# Side-chain replacements in a nanobody designed against a Trebonia anti-sigma factor antagonist

The target was an anti-sigma factor antagonist from Trebonia.

Target sequence: MNDQAGPVTPVVVVLPPEIDVTNCDEVFEQLAEVLAPGIGTVVADMTGTSFCDSSGVHAIMRAYESAAARDITMRLAVSPDGSVRRVLELIGAARLMPVHETLEDALSAA

Starting nanobody, numbered sequentially: QVQLVETGGGLVQAGGSLRLSCAASGRSLSTLQIAWFRQAPGTEREFVALIDNGGNTEYADSVKGRFVISRDNDKNMAYLQMNSLKSEDTAIYYCGALGANVIFLGYSDQPIIYWGQGTQVTVSS

The predicted pose of the binder on its target:
């Protein structure tokens, strides 16, 4: 059952380079758009995101909660060397949402 | 809300060509990627071709070199030029769309969020 190469292919959504109050609602909607019946896993790819403030984190948490309500797993891929990882940890979001250091790790975590 | 309508299907002899069209409405193609899938009776829907919003393309191995996907953002249209058709190409062809920021990781249709109704292509031997 756990060979996930078949019917449960993750959907990857690439997030913008900077996320703040000016675009956080759009980021939420981009993530929410893919939360459809038949989707098992979504990866929010933040490896290209160099800045994310608290409004951005809350938008991503909303999307995570929306995915969970639909039995869809959401994971984050976040560069280990940046301020985004620190903000996620400071706000406590990293304890709630699975955070991976690369897109490859997030895709393979099944 | 995106609506997709396929046209251009029909009956063609083996070795012939057809061009399928996918008309999109409700959203600019500049924010979308377009894929074609096909399904023959008794089979699972299979990937044919994808074109991203920047014009980069991917093809299934079974059609590479014979099919060409293209897009015309001004007309909000995508196309599938099918050449050197074989009887194995007989199927219902579906146009599908996904957001430009969604990565298409494989041949799975899971990331497709909008679908057309399909158009029949029949290749006679």
């Amino acid at each position: 059952m756990n060979d996930q190469a078949g019917p449960v292919t993750p959907v990857v959504v690439v997030l913008p380079p900077e996320i703040d109050v000016t675009n956080c609602d759009e980021v939420f909607e981009q993530l929410a758009e893919v939360l459809a019946p038949g989707i098992g896993t979504v990866v929010a790819d933040m490896t290209g995101t160099s800045f994310c403030d608290s409004s951005g984190v809350h938008a991503i948490m909303r999307a995570y909660e929306s995915a969970a309500a639909r039995d869809i797993t959401m994971r984050l891929a976040v560069s280990p060397d940046g301020s985004v990882r620190r903000v996620l940890e400071l706000i406590g979001a990293a304890r709630l949402m699975p955070v991976h250091e690369t897109l490859e790790d997030a895709l393979s975590a099944a | 809300q995106v609506q997709l309508v396929e046209t251009g299907g029909g009956l063609v002899q083996a070795g012939g060509s057809l061009r399928l069209s996918c008309a999109a409405s409700g959203r600019s193609l500049s924010t979308l990627q377009i894929a074609w899938f096909r399904q023959a009776p008794g089979t699972e829907r299979e990937f044919v071709a994808l074109i991203d919003n920047g014009g980069n393309t991917e093809y299934a191995d079974s059609v590479k070199g014979r099919f060409v996907i293209s897009r015309d953002n001004d007309k909000n249209m995508a196309y599938l030029q099918m050449n050197s058709l074989k009887s194995e190409d007989t199927a219902i062809y579906y146009c599908g769309a996904l957001g430009a920021n969604v990565i298409f990781l494989g041949y799975s249709d899971q990331p497709i969020i909008y679908w057309g109704q399909g158009t029949q292509v029949t290749v006679s031997s």

All structures and changes in binding were computed, not measured.

## N101Q and L105G

The starting nanobody was the first reference. In its CDR3, N101 hydrogen-bonded to target Q30 and, backbone to backbone, to V14, while L105 packed against target V12 and L107. With N101Q and L105G, predicted binding was greatly reduced. No reliable pose emerged, perhaps because glycine removed a hydrophobic contact.

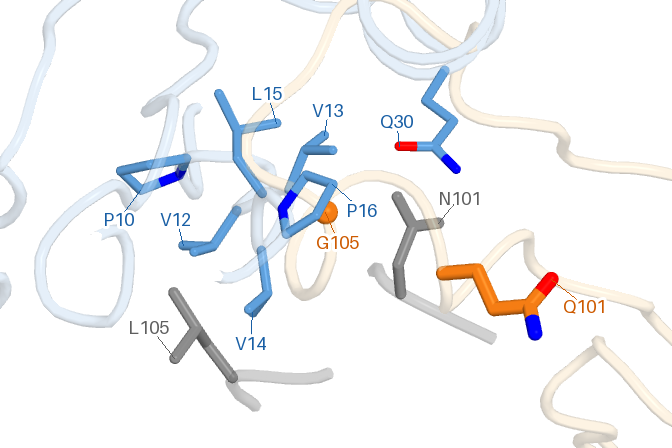
N101Q and L105G overlaid on the reference pose near target V12, V14 and Q30, with old side chains gray, new ones orange and target residues blue. Dashes in these pictures mark polar contacts in a single prediction; the discussion ignores those that don't recur across predictions.

## N101S, V102F and I103L

Beside N101, binder V102 grazed target V11, V12, V13 and V34, and I103 paired with the V12 backbone while packing on V12 and V14. The candidate carrying N101S, V102F and I103L was expected to be a much weaker binder. Its placement was uncertain; the replacements may have disturbed backbone pairing along the target strand.

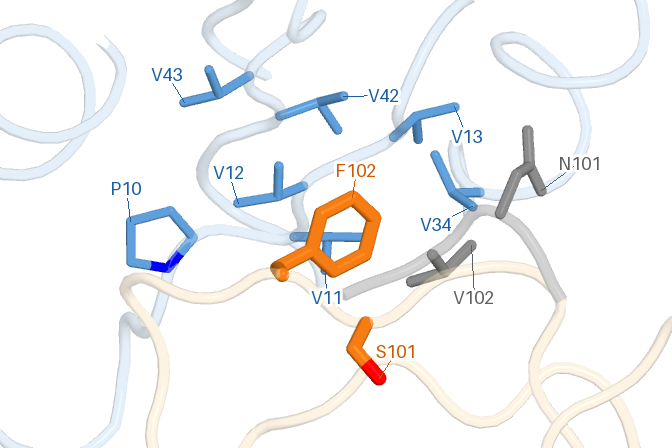
V102F and N101S overlaid on the reference pose near target V11, V12, V13 and V34.

## R27L and I103K

R27L replaced a CDR1 arginine that formed a salt bridge with target E33, and I103K replaced the isoleucine against target V12 and V14. Predicted binding was reduced, leaving no dependable pose. Losing the charge pair or placing lysine against valines could each have been costly.

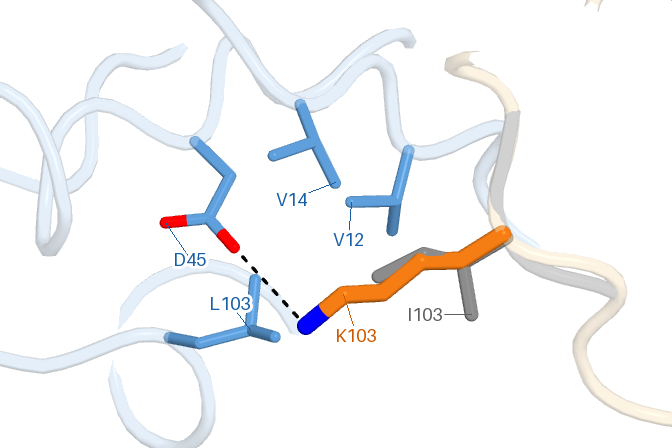
I103K with target V12, V14 and D45.

## Q110N and I113H

In CDR3, Q110 hydrogen-bonded to the backbone of target T9 and packed on I39, while I113 rested against target E33. Q110N with I113H gave an expected weaker binder. Without a trustworthy pose, neither replacement could be singled out.

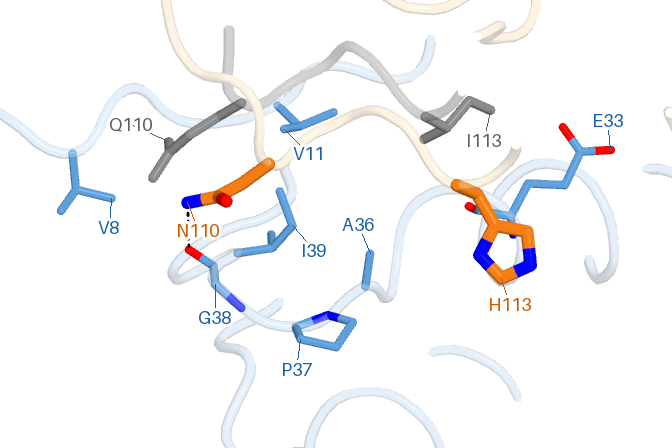
Q110N and I113H with target V8, E33 and I39.

## R27I, L105K and S108D

R27I and L105K altered the binder's salt bridge and leucine contact, and S108D replaced a serine that brushed target T9. Predicted binding fell sharply, and the complex was unresolved. Lysine plausibly suited the hydrophobic target V12 and L107 poorly, and isoleucine could not pair with a charge.

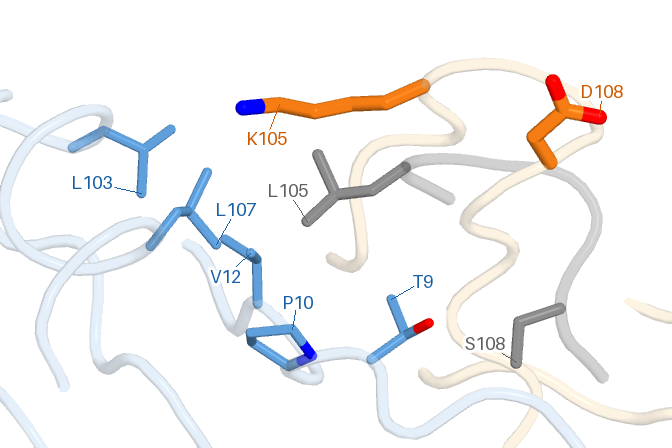
L105K and S108D with target T9, V12 and L107.

## V102M and L105V

V102M lengthened a side chain lightly touching the target strand, while L105V shortened one lying against target V12 and L107. A much weaker binder was expected. No pose was secure, but the result suggested that hydrophobicity alone was insufficient and shape also mattered.

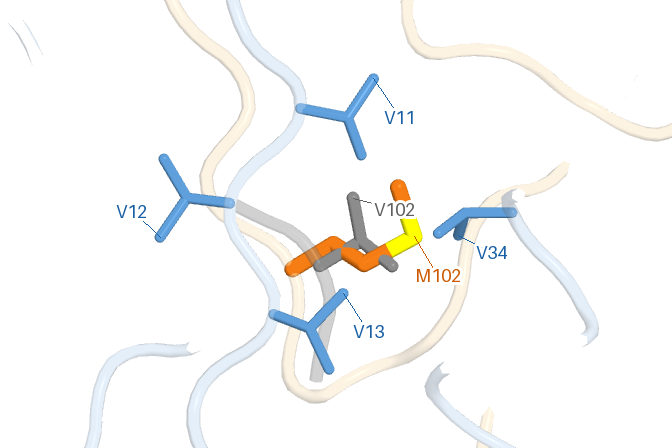
V102M with target V11, V12, V13 and V34.

## N101P, I103F and P111A

N101P and I103F changed both binder residues paired with the target backbone, and P111A replaced a proline skimming target V11. Predicted binding was greatly reduced, with no credible pose. Proline lacks a backbone amide hydrogen, which may have compromised pairing with target V14.

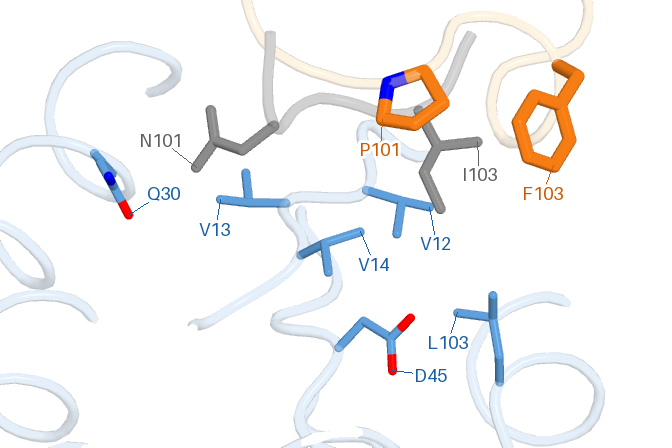
N101P and I103F overlaid on the reference pose near target V12, V14 and Q30.

## N101G, I103L and P111D

The same binder positions, facing target V11, V12, V14 and Q30, received N101G, I103L and P111D. This candidate was expected to bind far more weakly and could not be placed reliably. Glycine offered no side chain for target Q30 and may have loosened the loop.

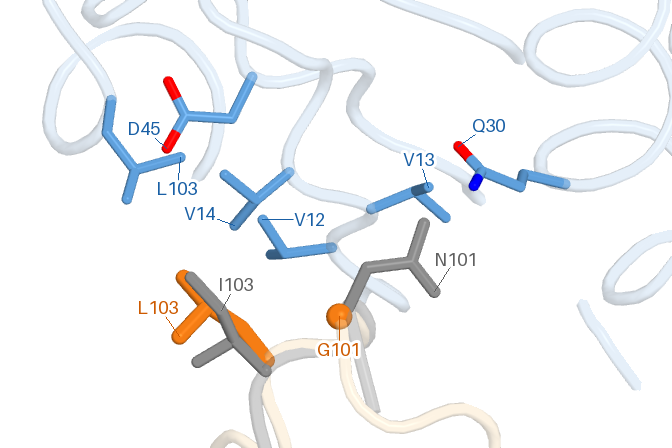
I103L and N101G overlaid on the reference pose near target V12, V14 and Q30.

## Q33N, Q110N and I113H

Q33N replaced a CDR1 residue without persistent target contact, alongside Q110N and I113H at the contacts with target T9, I39 and E33. Predicted binding was reduced and the pose remained uncertain. The result resembled that of the latter pair alone, suggesting little effect from Q33N here.

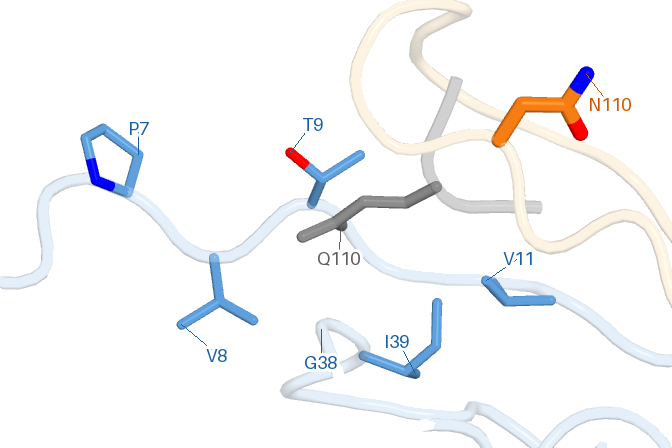
Q110N with target V8, T9 and I39.

## N101F, I103F and L105V

N101F, I103F and L105V changed the binder side chains facing target Q30, V14, V12 and L107. The expectation was a weaker binder, without a convincing pose. Added aromatic surface apparently did not compensate for altered fit and the loss of asparagine's hydrogen-bonding group.

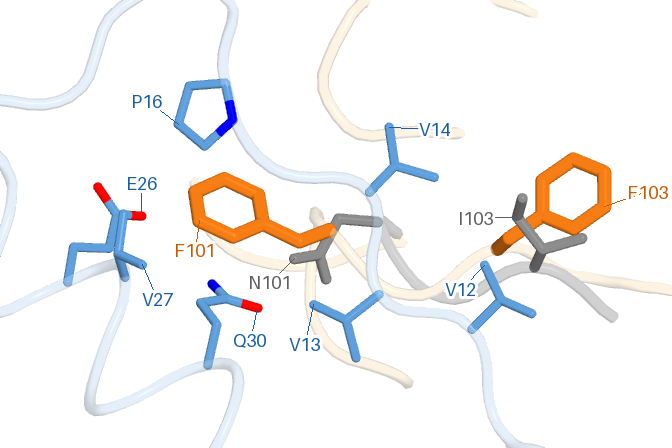
N101F and I103F with target V12, V14 and Q30.

## N101V, V102F and S108T

N101V replaced the partner of target Q30, while V102F and S108T enlarged residues lightly touching the target strand and T9, respectively. Predicted binding dropped steeply, and no placement was dependable. Valine could not supply the side-chain hydrogen bond, and phenylalanine may have crowded the strand.

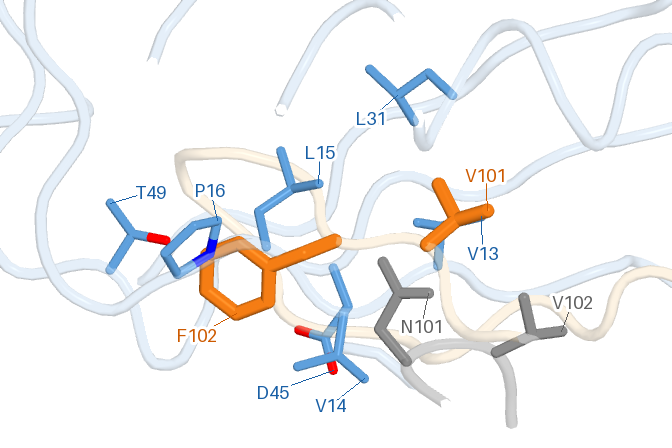
N101V and V102F overlaid on the reference pose near target V13, V14 and L15.

## R27Y, L105M and S108D

R27Y, L105M and S108D changed the binder's contacts with target E33, with V12 and L107, and with T9, respectively. The candidate was expected to be a far weaker binder, with an undetermined pose. Loss of the salt bridge was a possible cause, as was extra negative charge near an acidic target.

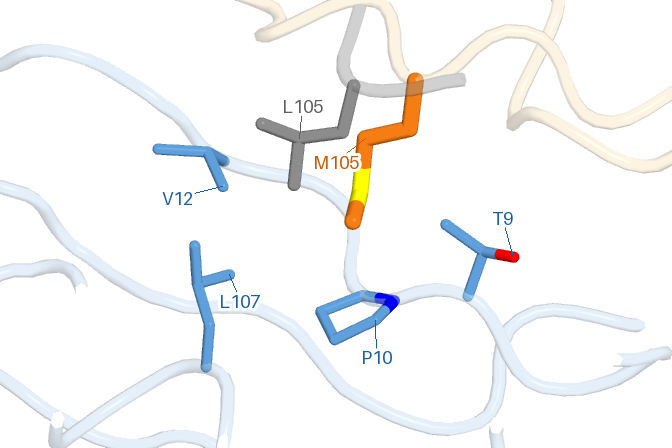
L105M overlaid on the reference pose near target T9, V12 and L107.

## I103V and I113S

I103V trimmed the binder side chain against target V12 and V14, and I113S replaced the one against target E33. Predicted binding was improved, and this candidate became the reference. V103 lost the V14 contact but kept its packing and backbone bond with V12, while S113 hydrogen-bonded to the E33 backbone. Valine's strand-favoring branched shape and serine's hydroxyl may both have helped.

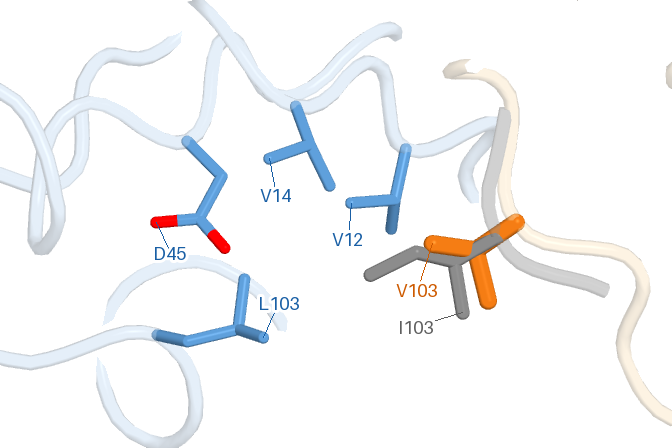
I103V with target V12, V14 and D45.

## N56S, G106N and Q110N

N56S in CDR2 and G106N in CDR3 replaced residues without lasting target contacts; Q110N shortened a glutamine that now only packed on target I39. Predicted binding was greatly reduced. Binder N106 hydrogen-bonded to and packed on target T9, and L105 gained T9 and V12 contacts. However, N110 scarcely reached I39 and N101 lost its packing on Q30, losses that may have outweighed the gains.

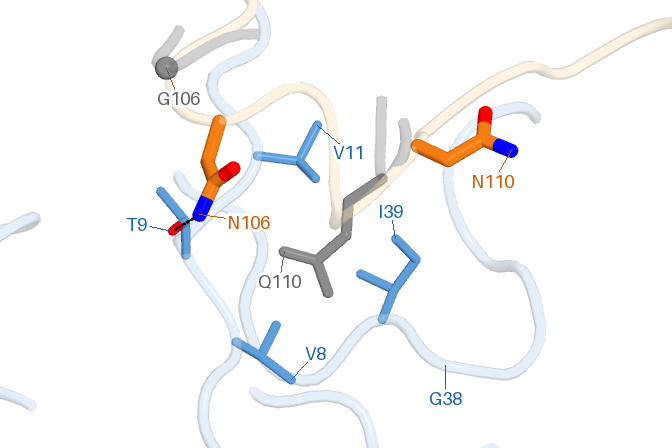
Q110N and G106N with target V8, T9 and I39.

## G106N, D109A and Q110N

G106N and Q110N, the latter at the contact with target I39, were next combined with D109A, which replaced an aspartate without steady contact. This candidate was expected to be a stronger binder and became the reference. Binder N110 packed on target V8 and I39 and hydrogen-bonded to the T9 backbone; L105 packed on T9, which N106 only brushed. A109 made no steady contact, so the contrast with the preceding candidate suggested an indirect effect, perhaps through charge or loop shape, although position 56 also differed.

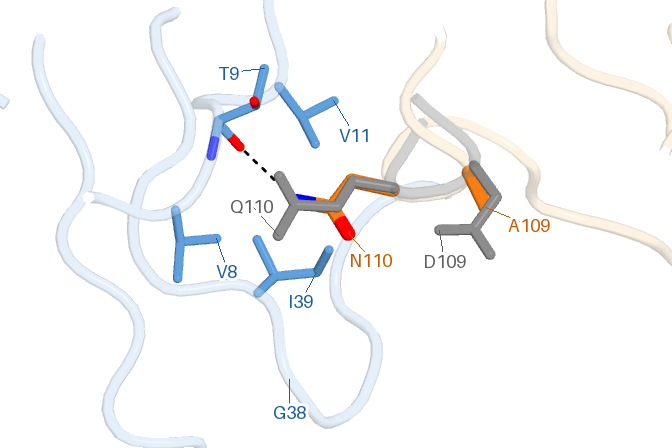
Q110N and D109A with target V8, T9 and I39.

## N56S and P111A

N56S changed a binder residue with no sustained contact, and P111A one that grazed target V11. Predicted binding was essentially unchanged, so the reference was retained. Both positions kept their marginal roles, and new packing of binder L105 on target V12 and L107 brought no evident benefit.

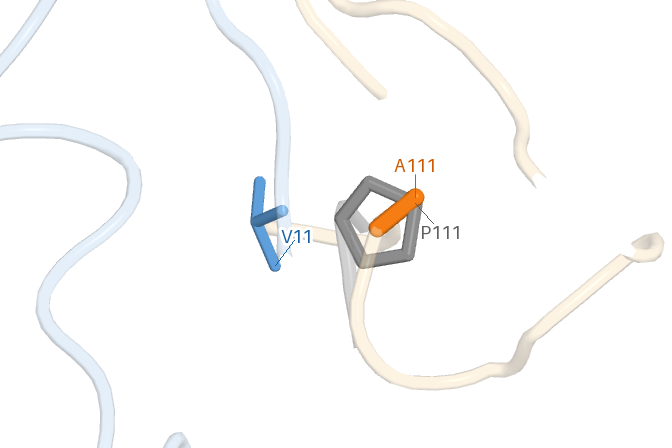
P111A with target V11.

## Q33N, F104L and P111A

Q33N and F104L replaced binder residues lacking stable contacts, together with P111A beside target V11. Predicted binding was improved, and all three were carried into the reference. N33 and L104 formed no steady contacts and A111 still only grazed V11. Binder L105 gained packing on target L107, but so it had in the preceding candidate, leaving the improvement unexplained by contacts.

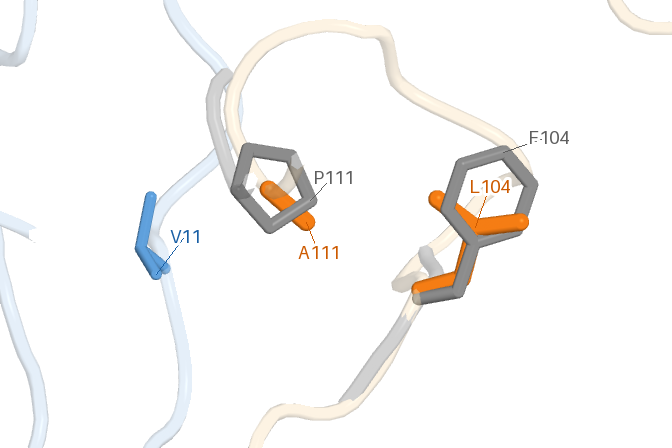
P111A and F104L with target V11.

## N101E and L105Y

N101E replaced the asparagine hydrogen-bonded to target V14 and Q30, and L105Y the leucine against target T9 and L107. A much weaker binder was expected, and the reference stood. Binder Y105 packed on target T9, P10, V12 and L107. E101 kept the V14 backbone pairing and packed on V13 and Q30, but lost its other hydrogen bonds and approached the like-charged E33. These losses and repulsion probably outweighed the broader packing.

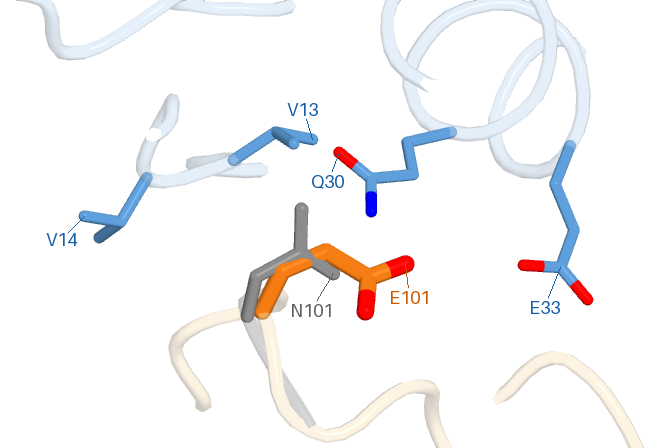
N101E with target V13, V14, Q30 and E33.

## What the predictions favor

The best design carried Q33N, I103V, F104L, G106N, D109A, Q110N, P111A and I113S. It had a confidently modelled interface and was expected to be a far stronger binder than the starting nanobody.

Final sequence: QVQLVETGGGLVQAGGSLRLSCAASGRSLSTLNIAWFRQAPGTEREFVALIDNGGNTEYADSVKGRFVISRDNDKNMAYLQMNSLKSEDTAIYYCGALGANVVLLNYSANAISYWGQGTQVTVSS

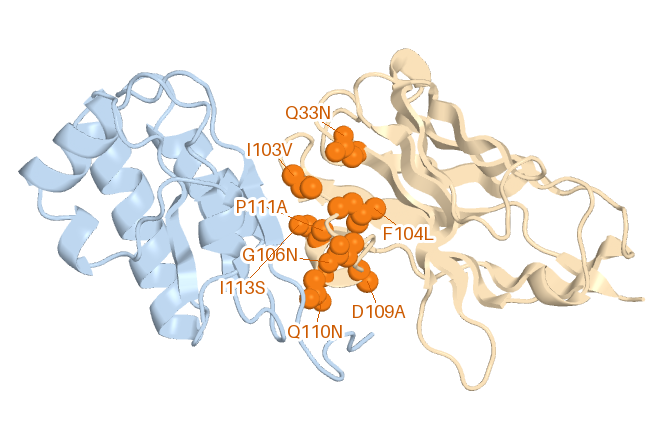
The final complex, with the target pale blue, the binder pale orange and side chains differing from the start as orange spheres.

The predictions favored a CDR3 paired with the target strand through binder N101 at V14 and V103 at V12. Position 101 suited a short, neutral amide that also bonded to target Q30, and position 103 a small branched hydrophobe. Binder L105 covered target T9 and L107, S108 packed on T9, and N110 joined the T9 backbone while touching I39, although asparagine there was favored only alongside D109A and G106N. Target E33 was met by positively charged R27 and hydrogen-bonding Y114, with serine preferred at binder position 113 in combination with V103.

The predictions disfavored candidates that replaced binder R27, N101 or L105, enlarged V102, or put leucine, phenylalanine or lysine at 103. Because replacements always came in groups, these preferences remained inferences, as did the case for keeping negative charge away from target E33.